The target is the transcription elongation factor GreA/GreB C-terminal domain-containing protein from Desulfatitalea.

Target sequence: MQRKTIYITENDKARLDWLMLFSDLFKERDRKTMRKLNYEISQGCVVRAEQIPPDVVTTHSRVVLQEIGGDAEFTTTLVFPEEADDSENRVSILTAIGTALIGCKTGDIIECGAAGGVRRLMVKKTSYAHSAVPQEQDNAHGA

Starting minibinder sequence: NEAIREFLEALKEMRRELLEAYFEFMRMWREMEGNMTEEERREFEEAEEEFFDAREEYRRAKEEAERLLQ

Predicted starting complex, target first:
Amino acid sequence: MQRKTIYITENDKARLDWLMLFSDLFKERDRKTMRKLNYEISQGCVVRAEQIPPDVVTTHSRVVLQEIGGDAEFTTTLVFPEEADDSENRVSILTAIGTALIGCKTGDIIECGAAGGVRRLMVKKTSYAHSAVPQEQDNAHGA
Amino acid sequence: NEAIREFLEALKEMRRELLEAYFEFMRMWREMEGNMTEEERREFEEAEEEFFDAREEYRRAKEEAERLLQ
Repeated sequence: MQRKTIYITENDKARLDWLMLFSDLFKERDRKTMRKLNYEISQGCVVRAEQIPPDVVTTHSRVVLQEIGGDAEFTTTLVFPEEADDSENRVSILTAIGTALIGCKTGDIIECGAAGGVRRLMVKKTSYAHSAVPQEQDNAHGA
Repeated sequence: NEAIREFLEALKEMRRELLEAYFEFMRMWREMEGNMTEEERREFEEAEEEFFDAREEYRRAKEEAERLLQ
């Protein structure tokens, strides 16, 4: 699978810039991921929320994933590190899955590392949960 | 020698506290996005400067710690 053009809202790009500015507060592994992600996003497009293509995964996208070779489906929301919460299936952009998801489209298959092999997940459905206003009220941190 | 060790521990605590403050600030920013009054915007900009200043203080303390360990 090949990464495509990454779209990000103006507001989330500003948040990424802050994340980079304060990266020295994070662990070395996270700093390496941040630099890689920042480079990939710098090659992309900064747009208004309504200009995000409806089938593209970006920050604050809610994504339905299906494991290849099985019937299991699960939903995750792609978020910044300060919003991460495993119990609510809110996955940081700094994780292996988060890094692999950003910029994907519905139908894309991502590969991410797992013990003993590579896990393959299909992006089955995406909905952009983020608007110009935070969506905390419709996200009760459900698992 | 003990003073250096205490300084390094203080530096670790400063980093942790700053990271926690960063997370709280970023959450607040997301909640206020798109609904800021002009007054709230000024307050946000002041908080931004305060975080930037605090990060600079941490960076200088970290550089001093590196010099002490040479």

All structures and outcomes described here are computed predictions, plausible but untested by experiment.

## Step 1: Phe23 and Glu48

The binder takes two mutations, phenylalanine 23 to histidine and glutamate 48 to tryptophan. Phe23, in helix 1, rests against the target's Phe26, Pro81 and Glu82, while Glu48, in helix 2, touches target Trp18.

The variant ranks far worse than the starting design, which remains the incumbent. It cannot be placed reliably on the target. Lost hydrophobic packing or crowding by tryptophan could be responsible.

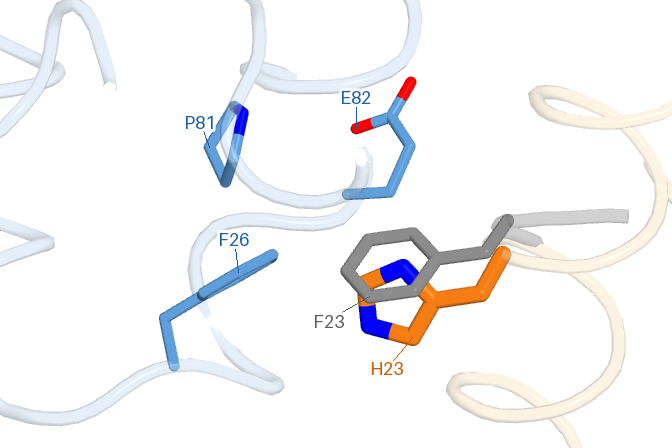
Phenylalanine 23 to histidine, with the old side chain gray, the new one orange, and target Phe26, Pro81 and Glu82 blue. Throughout, dashed lines are the polar contacts of just the one model drawn; some don't hold up in repeat predictions, and the text doesn't count them.

## Step 2: Glu48 and Phe52

Glutamate 48 to aspartate is paired with phenylalanine 52 to asparagine. The original helix 2 residues touch target Trp18 and Leu21, respectively.

Together they are predicted to diminish binding sharply, and the binder's position becomes uncertain. Short polar side chains probably cover this hydrophobic patch poorly.

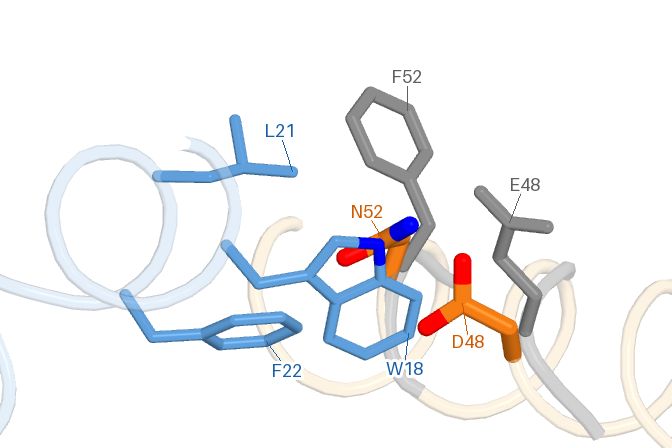
Glutamate 48 to aspartate and phenylalanine 52 to asparagine, overlaid on the incumbent's pose beside target Trp18, Leu21 and Phe22.

## Step 3: Arg30

The mutation is arginine 30 to phenylalanine, in helix 1. The arginine lies against target Arg15 and forms a salt bridge with target Glu83.

The modelled interface deteriorates. Phe30 touches only target Arg15, and the binder's Glu33 and Phe51 also lose contacts, suggesting that the bulky ring unsettles the wider fit.

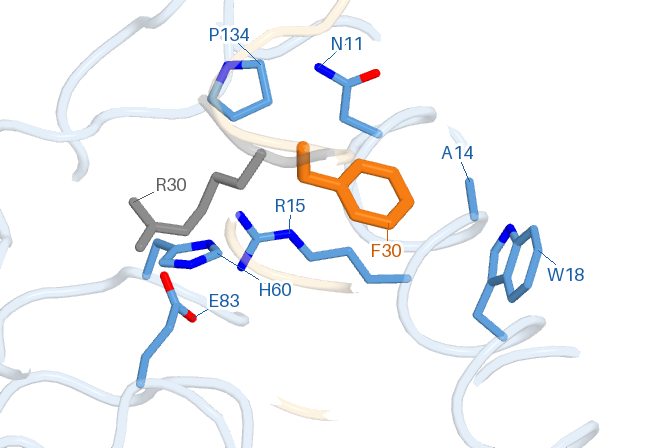
Arginine 30 to phenylalanine, near target Arg15, His60 and Glu83.

## Step 4: Arg27

Arginine 27 to phenylalanine replaces a helix 1 residue that leans on target Glu82 and hydrogen-bonds to its backbone.

This is computed to be strongly unfavorable. Phe27 only grazes Glu82, and its ring cannot supply the hydrogen bond, which likely accounts for the loss.

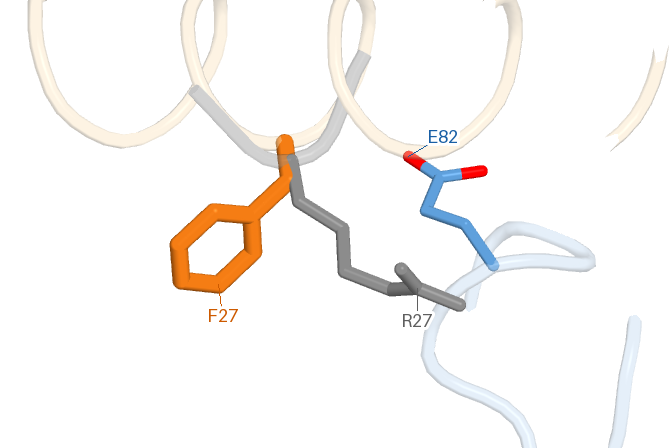
Arginine 27 to phenylalanine, beside target Glu82.

## Step 5: Glu33

In the binder's loop, the mutation is glutamate 33 to arginine. Glu33 hydrogen-bonds to target Asn11 and pairs with the positive charge of target Arg15.

The design ranks worse. Arg33 keeps the Asn11 bond but loses the salt bridge, and the binder's Leu19 and Arg27 shed some packing. A positive side chain probably sits poorly near the target's arginine.

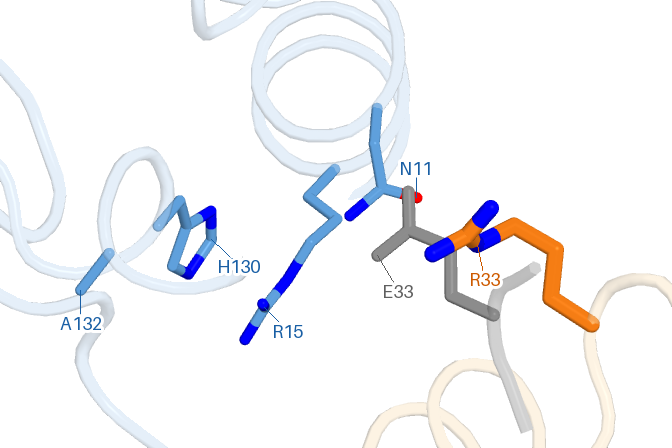
Glutamate 33 to arginine, near target Asn11 and Arg15.

## Step 6: Arg30

Arginine 30 to proline removes the binder side chain that reaches target Arg15 and Glu83.

The mutation is predicted to be harmless but offers no gain, so it is not kept. Pro30 hardly reaches target Arg15, and binder Glu33 loses its salt bridge. New contacts from binder Trp29 to target Asn11, and binder Tyr22 to target Leu25, may compensate. Neither the Arg30 nor the Glu33 salt bridge appears indispensable.

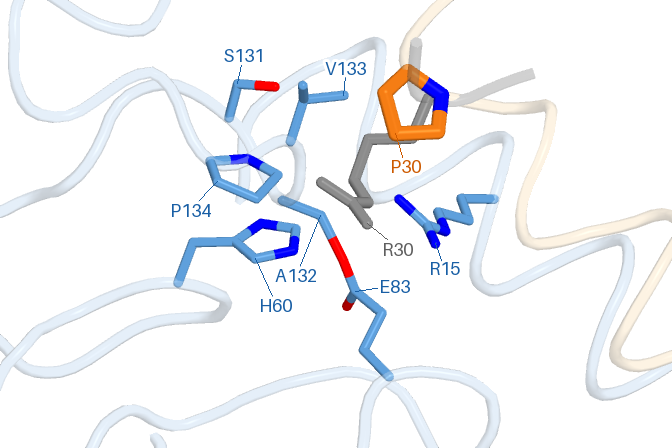
Arginine 30 to proline, near target Arg15, His60 and Glu83.

## Step 7: Binder Arg15

Next comes arginine 15 to threonine, in helix 1. The binder's arginine lies along target Leu25 and hydrogen-bonds to the backbone of target Leu25 and Phe26, close to the like charge of target Arg31.

Predicted binding diminishes greatly, and no dependable bound arrangement emerges. Threonine may be too short to reach that backbone.

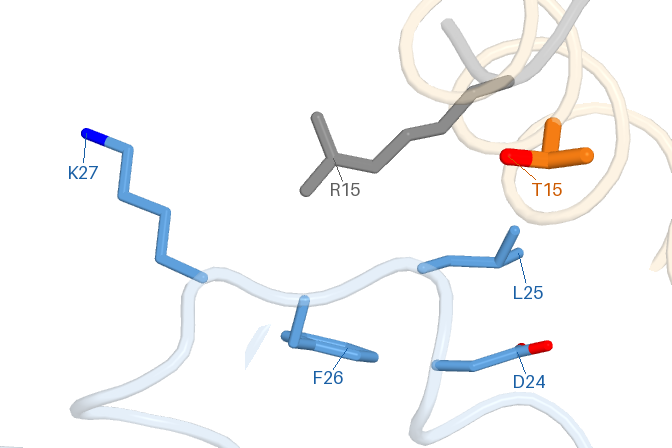
Arginine 15 to threonine, beside target Leu25 and Phe26.

## Step 8: Binder Arg15

Arginine 15 to methionine puts a long, uncharged side chain where the binder meets target Leu25 and Phe26.

It ranks far worse than the incumbent, with its placement unresolved. Length alone seems insufficient, perhaps because methionine's side chain cannot donate a hydrogen bond.

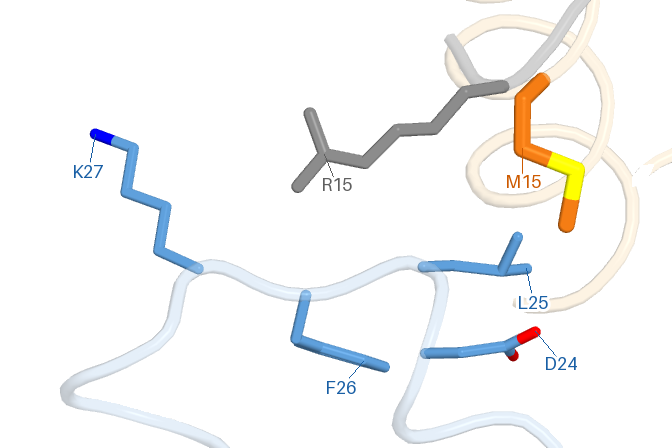
Arginine 15 to methionine, overlaid on the incumbent's pose beside target Leu25 and Phe26.

## Step 9: Glu33

Glutamate 33 to tyrosine exchanges the loop's partner for target Asn11 and Arg15 for an aromatic residue.

The exchange is predicted to be very harmful. The new contacts cannot be trusted, but a large neutral ring plausibly fits this polar site badly.

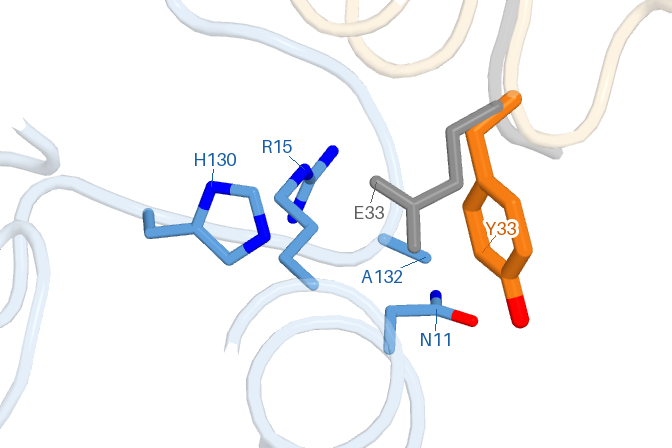
Glutamate 33 to tyrosine, overlaid on the incumbent's pose near target Asn11 and Arg15.

## Step 10: Leu19 and Glu33

Leucine 19 to tyrosine accompanies glutamate 33 to leucine. Leu19, in helix 1, nestles against target Leu25 and Phe26, while Glu33 meets target Asn11 and Arg15.

The modelled interface deteriorates severely, leaving no clear binding geometry. Crowding at position 19 or lost polar contacts at 33 could explain this, but the effects cannot be separated.

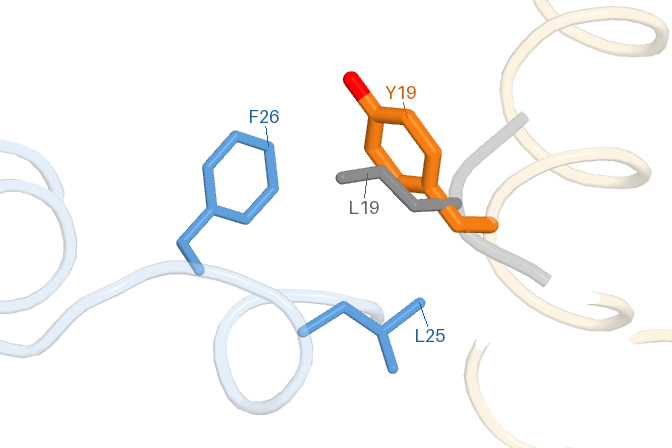
Leucine 19 to tyrosine, beside target Leu25 and Phe26.

## Step 11: Arg55

In helix 2, the mutation is arginine 55 to tyrosine. On the target, this arginine touches Phe22, hydrogen-bonds to the Leu21 backbone and forms a salt bridge with Asp24.

The change is predicted to boost binding greatly, and the variant becomes the incumbent. Tyr55 lies against target Phe22, Asp24 and Leu25 and hydrogen-bonds to Asp24, although binder Leu19 loses touch with Leu25. Tyrosine likely suits this mixed surface, with a ring for the hydrophobic part and a hydroxyl for the polar edge.

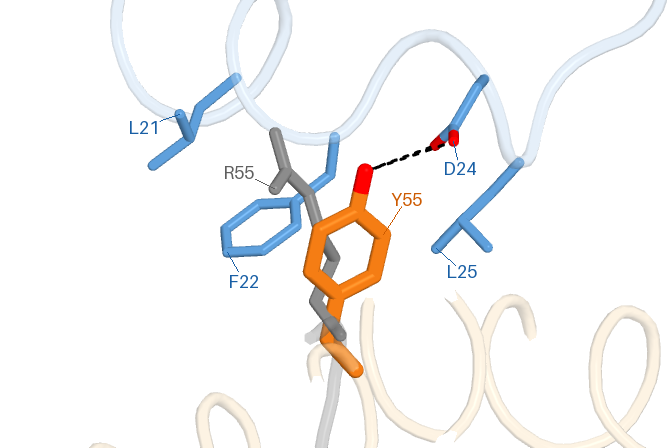
Arginine 55 to tyrosine, among target Leu21, Phe22, Asp24 and Leu25.

## Step 12: Leu18 and Tyr55

Leucine 18 to isoleucine is combined with tyrosine 55 to methionine. Leu18, in helix 1, touches target Leu25, which Tyr55 also covers along with Phe22 and Asp24.

Against the new incumbent, the pair ranks far worse and finds no convincing position on the target. Losing tyrosine's ring and hydroxyl is a plausible cause, though isoleucine may contribute.

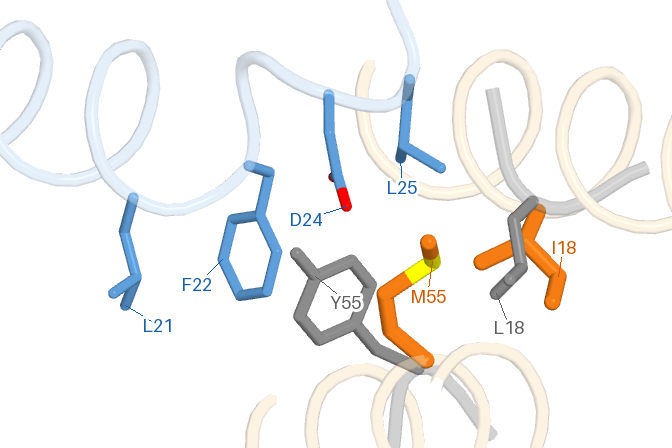
Leucine 18 to isoleucine and tyrosine 55 to methionine, overlaid on the incumbent's pose near target Phe22, Asp24 and Leu25.

## Step 13: Arg59

Arginine 59 to lysine alters a helix 2 residue that only brushes target Asp24.

The ranking is essentially unchanged, and the incumbent keeps its arginine. Lys59 makes the same glancing contact, so a swap that preserves charge probably matters little here.

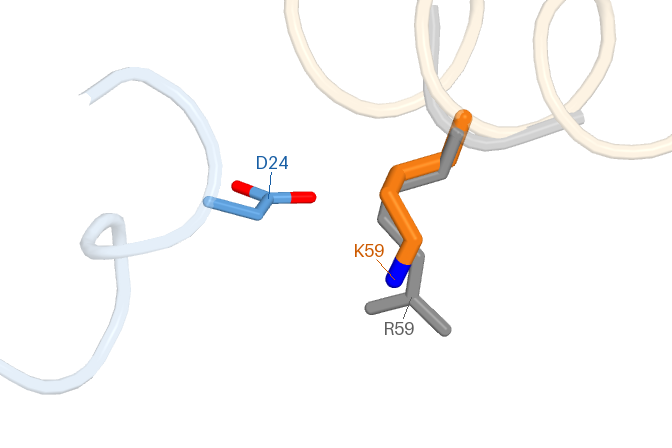
Arginine 59 to lysine, beside target Asp24.

## Step 14: Leu18 and Phe51

This step joins leucine 18 to valine with phenylalanine 51 to leucine. Leu18 contacts target Leu25, and Phe51, in helix 2, contacts target Trp18 and Phe22.

The combination is computed to be favorable, and both mutations join Tyr55 in the incumbent. Val18 still touches Leu25, while Leu51 keeps only Phe22. The binder's Leu19 and Tyr22 gain packing against target Leu25, and Tyr55 trades its Asp24 side-chain hydrogen bond for bonding to the target backbone. Binder Tyr22 and Glu33 lose some other packing. Smaller side chains may let the helices settle around Leu25, but neither mutation can be credited alone.

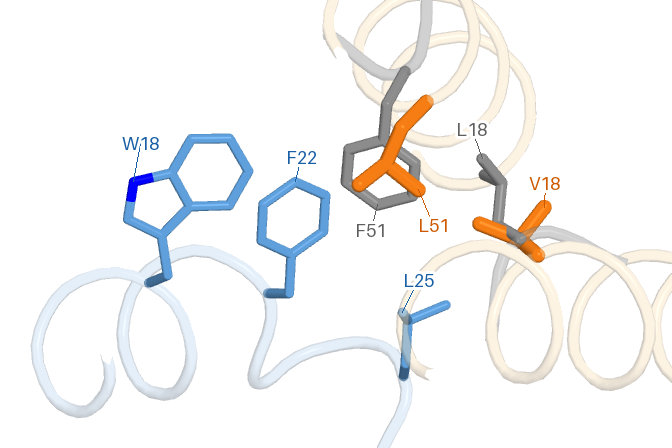
Leucine 18 to valine and phenylalanine 51 to leucine, near target Trp18, Phe22 and Leu25.

## Step 15: Glu33 and Tyr55

Glutamate 33 to isoleucine comes with tyrosine 55 to phenylalanine. Glu33 forms a salt bridge with target Arg15, and Tyr55 now hydrogen-bonds to the backbone of target Leu21 and Asp24.

The pair is predicted to be harmful and is dropped. Ile33 merely skims target Asn11, while Phe55 covers target Phe22, Asp24 and Leu25 without hydrogen bonds. Lost polar contacts at either site could be the reason.

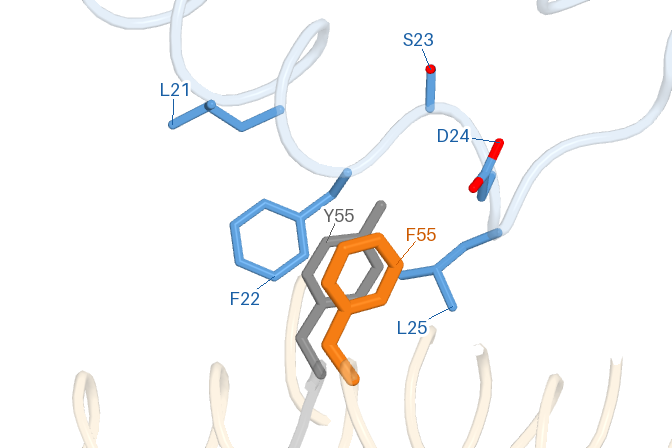
Tyrosine 55 to phenylalanine, among target Leu21, Phe22, Asp24 and Leu25.

## Step 16: Binder Arg15 and Arg30

The mutations are arginine 15 to tryptophan and arginine 30 to methionine. In the incumbent, Arg15 bonds to the backbone of target Leu25. Arg30 forms salt bridges with target Asp12 and Glu83 and a hydrogen bond with target His60.

The variant ranks worse. Trp15 preserves the backbone bond, consistent with a preference for a donor there. Met30 touches target Arg15 and Glu83 without the polar links, and binder Leu19, Phe23 and Arg27 lose packing. Either mutation might cause that loosening.

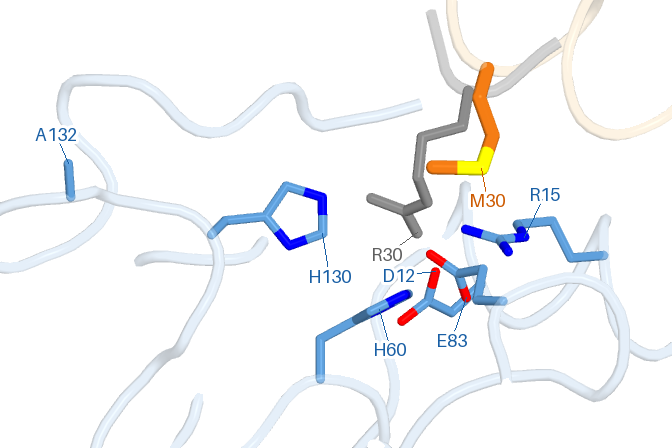
Arginine 30 to methionine, near target Asp12, Arg15, His60 and Glu83.

## What the predictions favor

The best design is the incumbent from step 14, which ranks far better than the start. It carries leucine 18 to valine, phenylalanine 51 to leucine and arginine 55 to tyrosine.

Final sequence: NEAIREFLEALKEMRREVLEAYFEFMRMWREMEGNMTEEERREFEEAEEELFDAYEEYRRAKEEAERLLQ

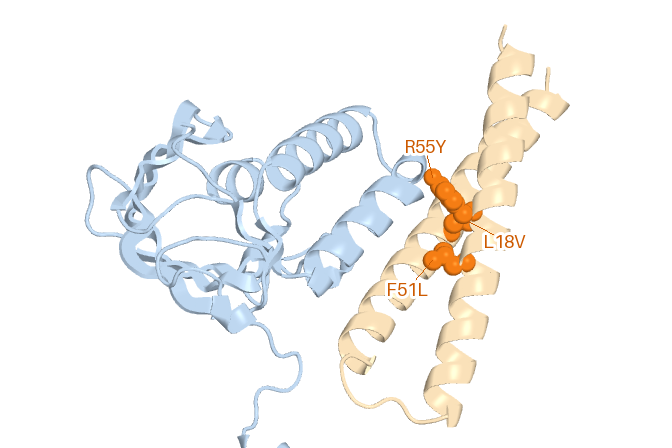
The final complex, with the target pale blue, the binder pale orange and the mutated side chains as orange spheres.

The predictions favor hydrophobic cover for the target's Trp18, Phe22, Leu25 and Phe26. The binder supplies it through Leu19, Phe23 and Phe52, along with Tyr22, Phe25, Met26, Trp29 and Tyr58, which are never varied. The clearest gain comes from tyrosine at binder position 55, combining ring packing with hydrogen bonding. The smaller Val18 and Leu51 are favored as a pair.

Around this core, the predictions favor long hydrogen-bond donors at binder positions 15 and 27 to reach the target backbone, and glutamate at 33. Position 30 accepts arginine or proline, and 59 accepts arginine or lysine. They argue against threonine or methionine at 15, phenylalanine at 27 or 30, and arginine or tyrosine at 33. Polar replacements for binder Phe23 and Phe52 also look risky, although that evidence comes only from paired mutations.